Designing a nanobody against an Arthrobacter Hpt domain

The target is an Hpt domain-containing protein from Arthrobacter. Its binding site lies across helices and mixes greasy patches with charged side chains. All structures and binding effects described here are computed, and none has been measured.

Target sequence: MLPLILSPQGRVPLIDHNTLLTLADQLDNPSAVKAFILDFIHVWDERFTRLADTVSRRDHAAAMEAVLSVRTSSMMVGAARLASLASTLEESVRLNDLSGAADILPSVEACGIQTIRELALCSEAVLG

Starting nanobody: EVQLVESGGGLVQAGGSLRLSCVASGISADTSSMAWYRQPPGNERDWVATIFYDVILYADSVKGRFTVSRDNAKNTLYLQMNSLEPEDTATYYCWDMRRGIWGQGTLVTVSS

A model of the two together, with the target as the first chain:
Amino acid sequence: MLPLILSPQGRVPLIDHNTLLTLADQLDNPSAVKAFILDFIHVWDERFTRLADTVSRRDHAAAMEAVLSVRTSSMMVGAARLASLASTLEESVRLNDLSGAADILPSVEACGIQTIRELALCSEAVLG
Amino acid sequence: EVQLVESGGGLVQAGGSLRLSCVASGISADTSSMAWYRQPPGNERDWVATIFYDVILYADSVKGRFTVSRDNAKNTLYLQMNSLEPEDTATYYCWDMRRGIWGQGTLVTVSS
Repeated sequence: MLPLILSPQGRVPLIDHNTLLTLADQLDNPSAVKAFILDFIHVWDERFTRLADTVSRRDHAAAMEAVLSVRTSSMMVGAARLASLASTLEESVRLNDLSGAADILPSVEACGIQTIRELALCSEAVLG
Repeated sequence: EVQLVESGGGLVQAGGSLRLSCVASGISADTSSMAWYRQPPGNERDWVATIFYDVILYADSVKGRFTVSRDNAKNTLYLQMNSLEPEDTATYYCWDMRRGIWGQGTLVTVSS
């Protein structure tokens, strides 16, 4: 009995490369996929700043819009760990727990920085 | 400040068609990087389609049935939905990717 099972169980990868490969497969222009990823990288600081600001101001409606933007944009580019953190923060906002949401922000910021570094590398190596 | 307003939703029978509009208004409004999302009752918002300059991407579930187009003179994004199925029932939102701004949504109900 020798089961060879390779599974990244219980861990959310930083980047889901299958998402990026699917986008590249849907396009016949790899430069467009690269531009899409670079746009995510370029906008990240503003997107995170808006999330942090709306949570700190306790503006529930604006915070919900901001966290949805983080989650949806992260899912599009395959930023799986960032999307997972955004989902957790989204749940806190939905439950009107903005203090809990604020506690998650440093993790989102750190993950975002790591994510844009890795996406930059992926856009050059994997899609090039 | 930019605002997005969706319209064109309604009740339609399966196999029917609807055309949704998303008008972007305000200073610096543009439609160069936009997306359509939908939220089925009791579910999360799901991606439908993205327009990024001259590139258009579709979710597999809508490919071949939905078409995105844009009228830059009117700052309007369109979603033409054909061959509608009950599973397409949702509130449809447009989203400004760069600004992170969502519209208010328009309800589409597809009856069998």

Numbering runs sequentially along each chain, without an antibody scheme. At the start, the nanobody's CDR2 loop rests on the target's L27, A35 and F36, CDR3 reaches the target's D39, R47, R50 and S69, and the framework covers the target's E65, L68 and T72. Each mutant is compared with the parent sequence, the best design so far, and every replacement is in the nanobody.

What happens with R to S at position 98 and G to E at 100? In CDR3, R98 forms a salt bridge with the target's D39, and the backbone of G100 hydrogen-bonds to the target's S69. Prediction: computed binding goes down. No reliable pose emerges, though losing the salt bridge is a plausible cost.

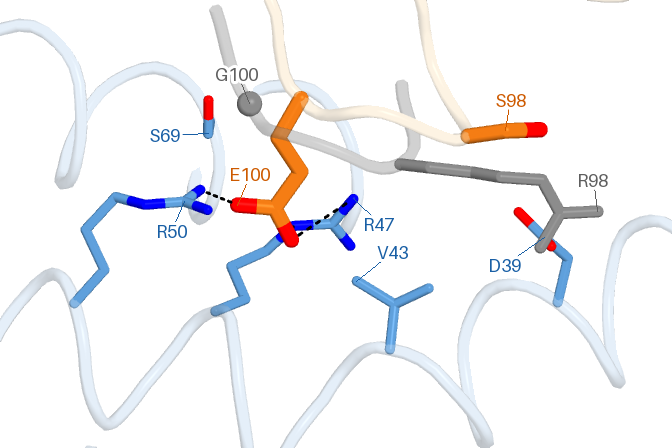
R to S at 98 and G to E at 100 near the target's D39, R47 and R50, with old side chains gray, new ones orange and target residues blue. Only one of the repeated predictions is pictured each time, with dashes for its possible hydrogen bonds; the discussion ignores those that don't recur across predictions.

What about M to N at position 97 with G to E at 100? M97 lies against the target's F36 and M76, and its backbone bonds to the target's R47. Prediction: affinity increases, and this becomes the parent sequence. The pose shifts, N97 adds a hydrogen bond to R47, and E100 forms salt bridges with the target's R47 and R50. An acid suits these arginines, although the same replacement did not lift the previous mutant.

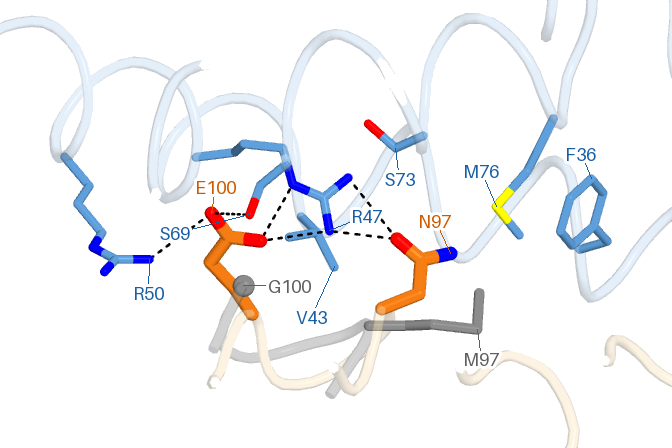
M to N at 97 and G to E at 100, with the target's F36, R47, R50 and M76.

How does the parent take S to T at position 32, S to A at 33 and R to S at 98? In CDR1, S32 has no steady contact and S33 touches the target's F36, while R98 still pairs with the target's D39. Prediction: computed binding falls sharply. Without a dependable pose, the cause is unclear.

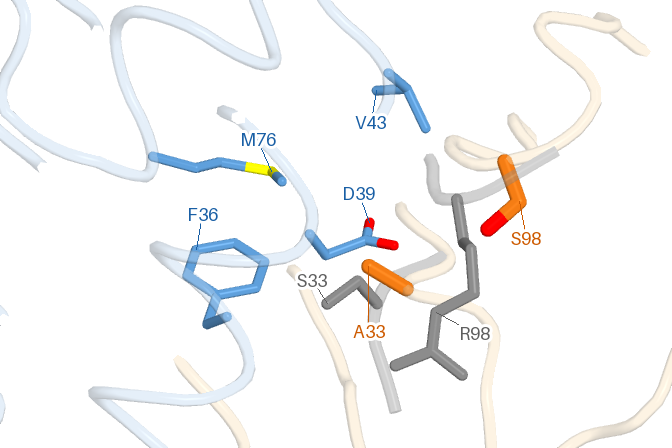
S to A at 33 and R to S at 98, beside the target's F36 and D39.

And with only S to A at position 33 and R to S at 98? These meet the target's F36 and D39, respectively. Prediction: affinity decreases. A33 keeps the F36 contact, and both S98 and N97 hydrogen-bond to D39, perhaps an incomplete substitute for the salt bridge. The milder drop suggests T32 was a burden in the previous mutant.

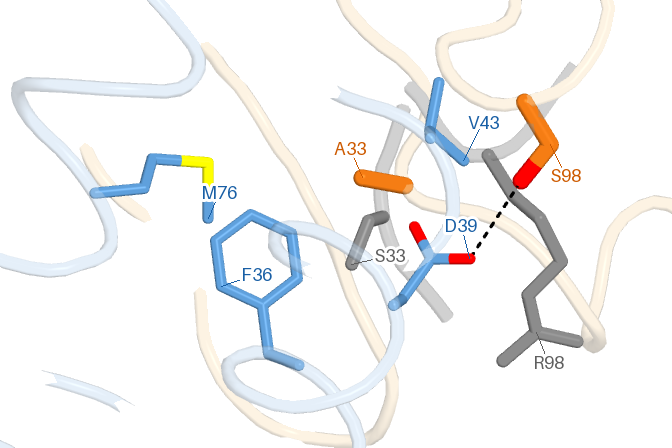
R to S at 98 and S to A at 33, with the target's F36, D39 and V43.

What follows from S to R at position 33, D to I at 54 and R to G at 98? D54, in CDR2, grazes the target's L27, while the other two meet the target's F36 and D39. Prediction: a large drop in computed binding. The pose is uncertain, but a long, charged arginine may fit poorly beside F36, and glycine has no side chain to offer D39.

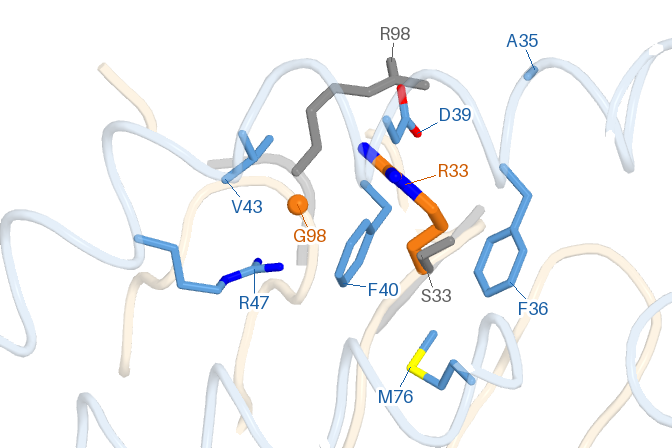
S to R at 33 and R to G at 98, overlaid on the parent's pose near the target's F36 and D39.

How does S to T at position 32 combine with R to S at 98? Of the two, only R98 holds the target steadily, at D39. Prediction: affinity decreases greatly. No clear pose forms, and the salt bridge is again given up.

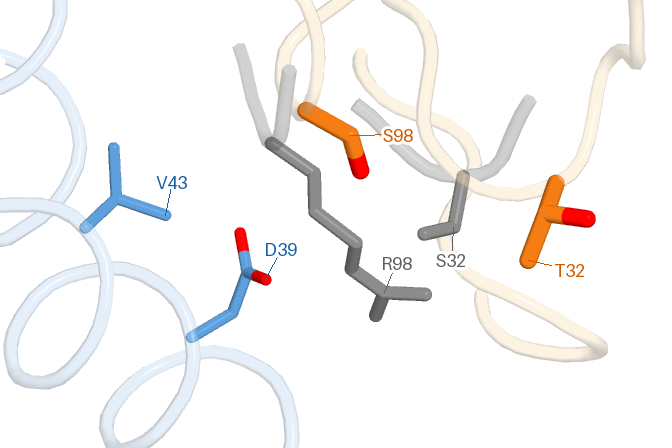
R to S at 98 and S to T at 32, with the target's D39 and V43.

What if D to E at position 54 accompanies R to S at 98? D54 just reaches the target's L27, and R98 pairs with the target's D39. Prediction: computed binding goes down steeply. There is no trustworthy pose, so contacts cannot say why.

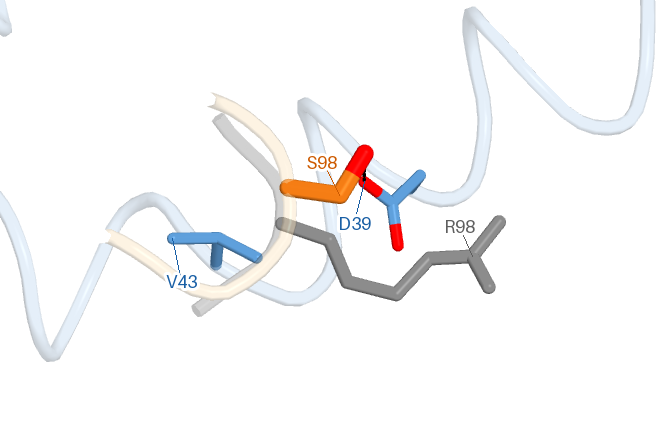
R to S at 98, beside the target's D39 and V43.

What comes of Y to W at position 53, V to L at 55 and W to Y at 95? Y53 touches the target's A32 and A35, and V55 its L27. In CDR3, W95 bonds to the target's S69 and covers its T72 and M76. Prediction: affinity decreases. In a shifted pose, L55 adds the target's L23 and F36, but W53 has no steady contact and Y95 keeps only the S69 bond. N97 also loses a bond to the target's R47. These losses probably outweigh the gains.

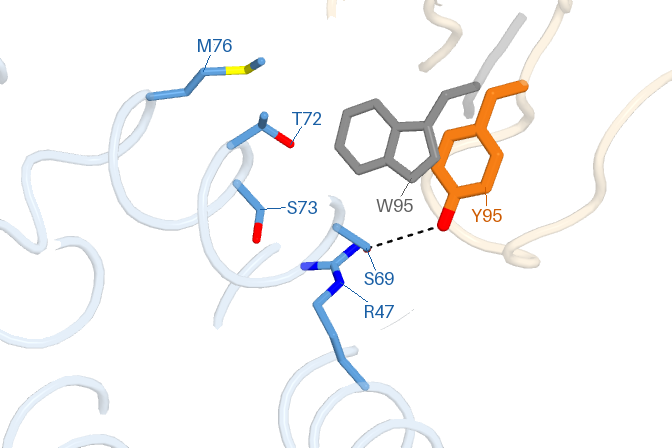
W to Y at 95, with the target's S69, T72 and M76.

What about S to A at position 33, D to E at 54 and R to S at 98 together? The old residues touch the target's F36, graze its L27 and pair with its D39, respectively. Prediction: computed binding goes up, giving a new parent sequence. A33 meets the target's M76, the longer E54 settles against L27, S98 hydrogen-bonds to D39, and V55 picks up the target's Q26. Mutants lacking either A33 or E54 did worse than their parent, so the two seem to work together, perhaps by seating CDR1 and CDR2 on the greasy patch.

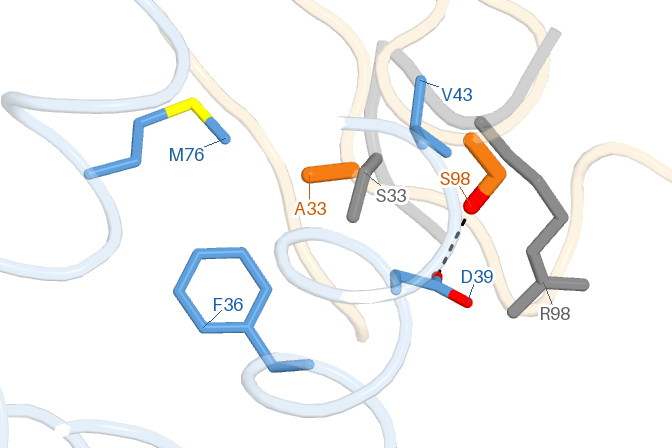
S to A at 33 and R to S at 98, with the target's F36, D39 and M76.

What do S to T at position 32 and R to N at 99 do? S32 has no steady partner, and R99, in CDR3, only brushes the target's E46. Prediction: affinity decreases sharply. No reliable pose is found, and such faint contacts do not explain the drop.

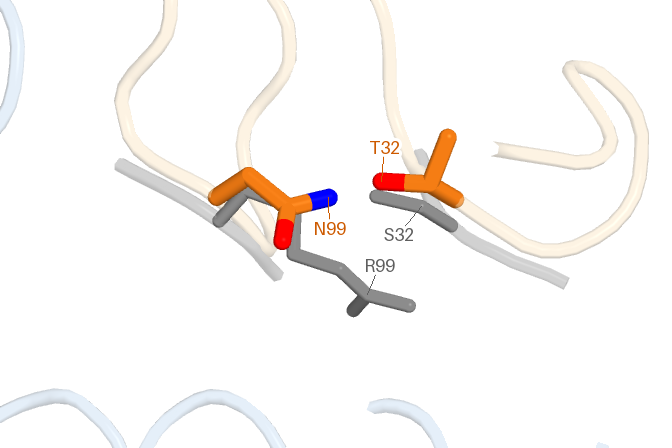
R to N at 99 and S to T at 32, with no target residue close enough to draw.

How do T to I at position 50, E to D at 54 and V to A at 55 fare? In CDR2, T50 touches the target's M76, E54 its L27, and V55 its L23, Q26 and L27. Prediction: computed binding goes far down. I50 keeps M76, but D54 only skims the surface and A55 loses L23. Shorter side chains probably leave the leucines poorly covered, despite added CDR3 contacts.

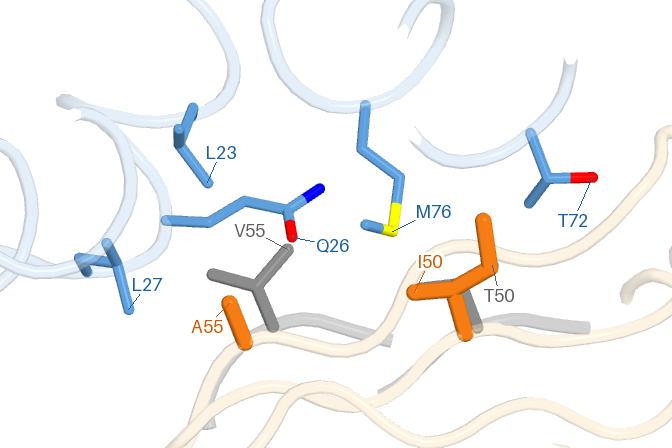
V to A at 55 and T to I at 50, with the target's L23, Q26, L27 and M76.

What happens with V to L at position 55 and E to H at 100? V55 covers the target's L23, Q26 and L27, while E100 pairs with its R47 and R50 and bonds to its S69. Prediction: a large decrease in affinity. The pose is unresolved, but histidine lacks the negative charge that suits those arginines.

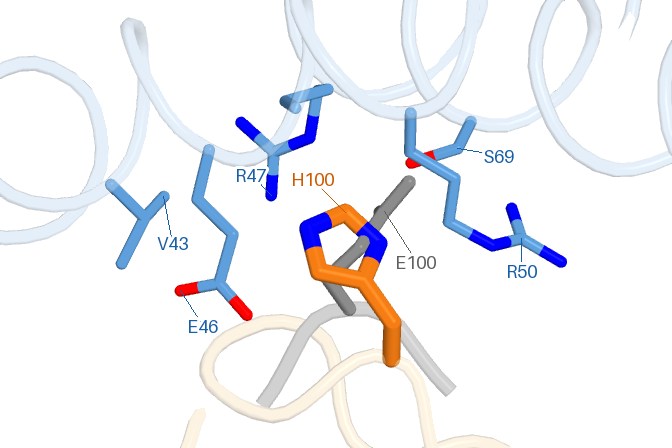
E to H at 100, near the target's R47, R50 and S69.

What about S to T at position 32, L to K at 57 and R to N at 99? Neither S32 nor L57, in CDR2, steadily touches the target, and R99 brushes its E46. Prediction: computed binding goes up strongly, and the mutant becomes the parent sequence. None of the new residues makes steady contact. E100 lies more closely against the target's R50, and A33 leaves its M76. The other two replacements did badly without K57, so lysine makes the difference in this setting, though the contacts do not show how.

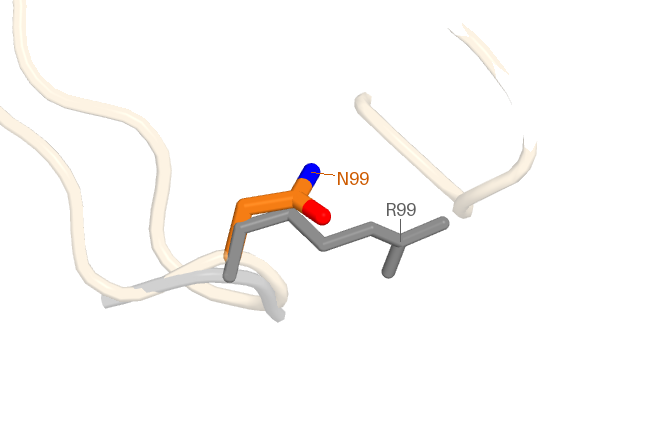
R to N at 99, with no target residue near enough to show.

What results from A to V at position 33, T to I at 50 and Y to F at 53? A33 touches the target's F36, T50 its M76, and Y53 its L27 and A32. Prediction: affinity decreases greatly. V33 adds M76, I50 adds the target's T72, and F53 keeps both partners. However, the framework's E44 and R45 lose contacts with the target's H60, M64 and R94. The extra bulk may disturb how the framework sits.

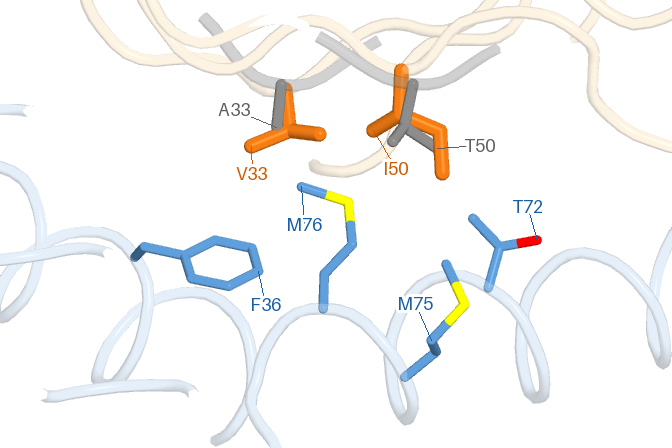
T to I at 50 and A to V at 33, with the target's F36, T72 and M76.

How about F to L at position 52, W to S at 95 and E to A at 100? F52, in CDR2, rests on the target's L23, L27 and F36, W95 on its S69, T72 and S73, and E100 pairs with its arginines. Prediction: computed binding drops steeply. No dependable pose remains, plausibly because two aromatic rings and a charge go at once.

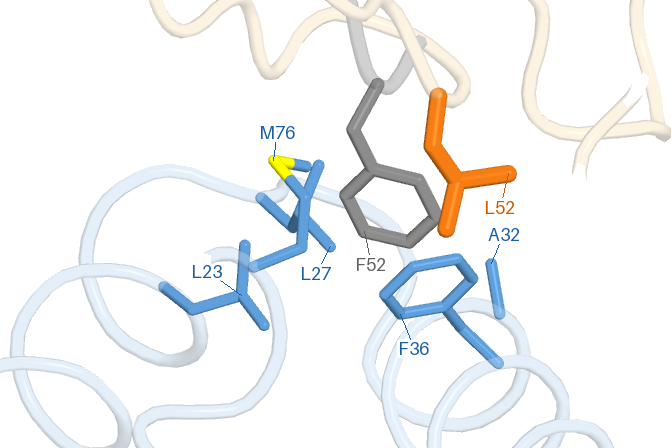
F to L at 52, among the target's L23, L27 and F36.

What do S to D at position 98 and E to M at 100 bring? S98 hydrogen-bonds to the target's D39, and E100 bridges its R47 and R50. Prediction: affinity decreases by a wide margin. The pose is uncertain, but D98 could repel D39, and methionine cannot form salt bridges.

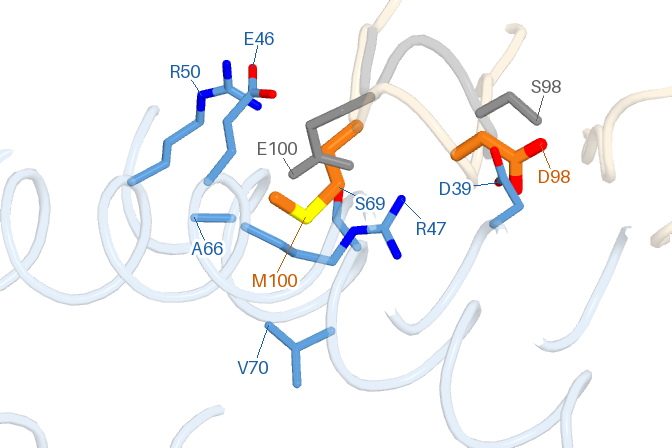
E to M at 100 and S to D at 98, overlaid on the parent's pose near the target's D39, R47 and R50.

What happens with Y to W at position 53, W to L at 95 and N to Q at 97? Y53 touches the target's L27 and A32, W95 bonds to its S69, and N97 to its R47. Prediction: computed binding goes down heavily, with no clear pose. Leucine cannot supply tryptophan's side-chain hydrogen bond, and the longer glutamine may miss R47.

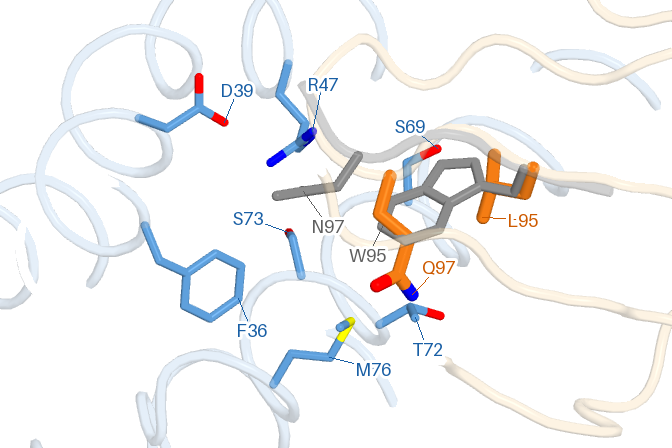
N to Q at 97 and W to L at 95, overlaid on the parent's pose by the target's R47, S69 and T72.

How do F to L at position 52, E to Q at 54 and E to Y at 100 combine? F52 and E54 both touch the target's L27, F52 also its L23 and F36, and E100 pairs with its R47 and R50. Prediction: a large decrease in affinity. The pose shifts, L52 trades the leucines for the target's M76, and Q54 only grazes its Q26. Y100 reaches the target's R50 and S69 without salt bridges, and R45 loses its bridge to the target's E65. Several anchors seem to loosen together.

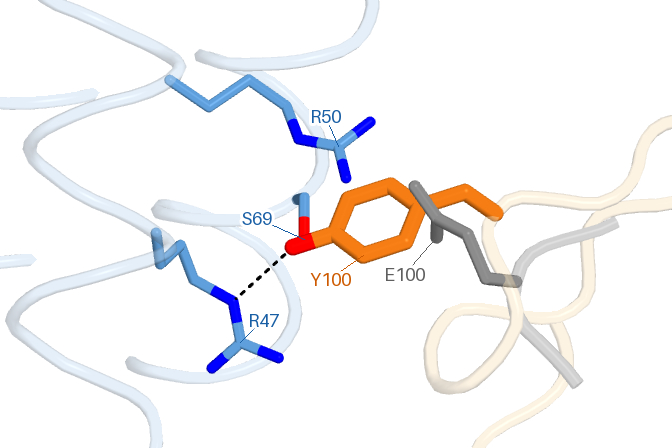
E to Y at 100, with the parent overlaid on the new pose beside the target's R47, R50 and S69.

What about V to I at position 55 and N to R at 97? V55 sits on the target's L23, Q26 and L27, and N97 bonds to its R47. Prediction: computed binding falls a long way. No reliable pose appears, but R97 would bring bulk and positive charge close to R47.

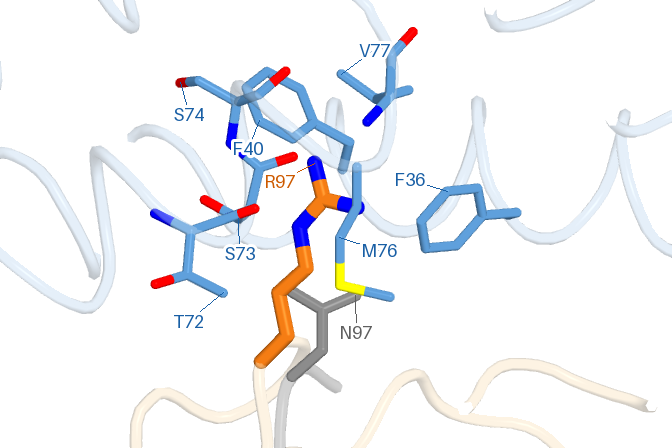
N to R at 97, overlaid on the parent's pose near the target's F36, S73 and M76.

The best design overall carries T32, A33, E54, K57, N97, S98, N99 and E100. Its modelled interface is confident, and its predicted affinity is far above that of the start.

Final nanobody: EVQLVESGGGLVQAGGSLRLSCVASGISADTTAMAWYRQPPGNERDWVATIFYEVIKYADSVKGRFTVSRDNAKNTLYLQMNSLEPEDTATYYCWDNSNEIWGQGTLVTVSS

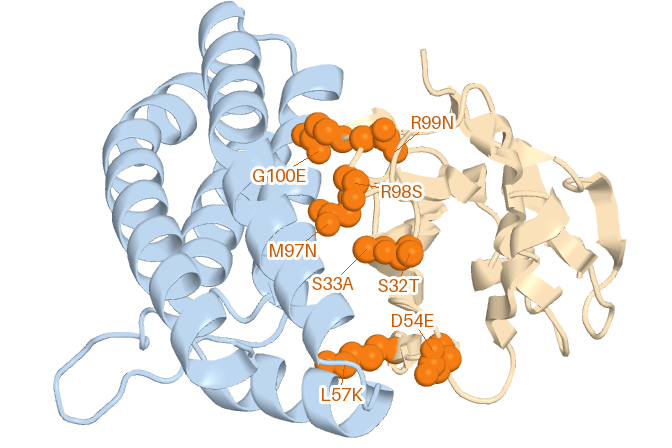
The whole final complex, with the target pale blue, the nanobody pale orange and the changed side chains as orange spheres.

The predictions favor an acid at position 100 for the target's R47 and R50, asparagine at 97 to bond with R47, and tryptophan at 95 over the target's S69, T72 and S73. The greasy patch of the target's L23, L27, F36 and M76 suits the nanobody's F52, Y53 and V55, with small residues at 33 and 50 and glutamate at 54. Serine at 98 serves the target's D39 when A33 and E54 accompany it, and lysine at 57 helps without a steady contact. The framework's Y37, E44, R45, D46 and W102 hold the area around the target's E65, L68 and R94.

Most replacements came in groups, so the warnings are inferences. The predictions disfavor removing the charge at 100, shrinking the aromatics at 52 and 95, adding bulk at 33 and 50, resizing 55, lengthening N97, and placing an acid opposite the target's D39.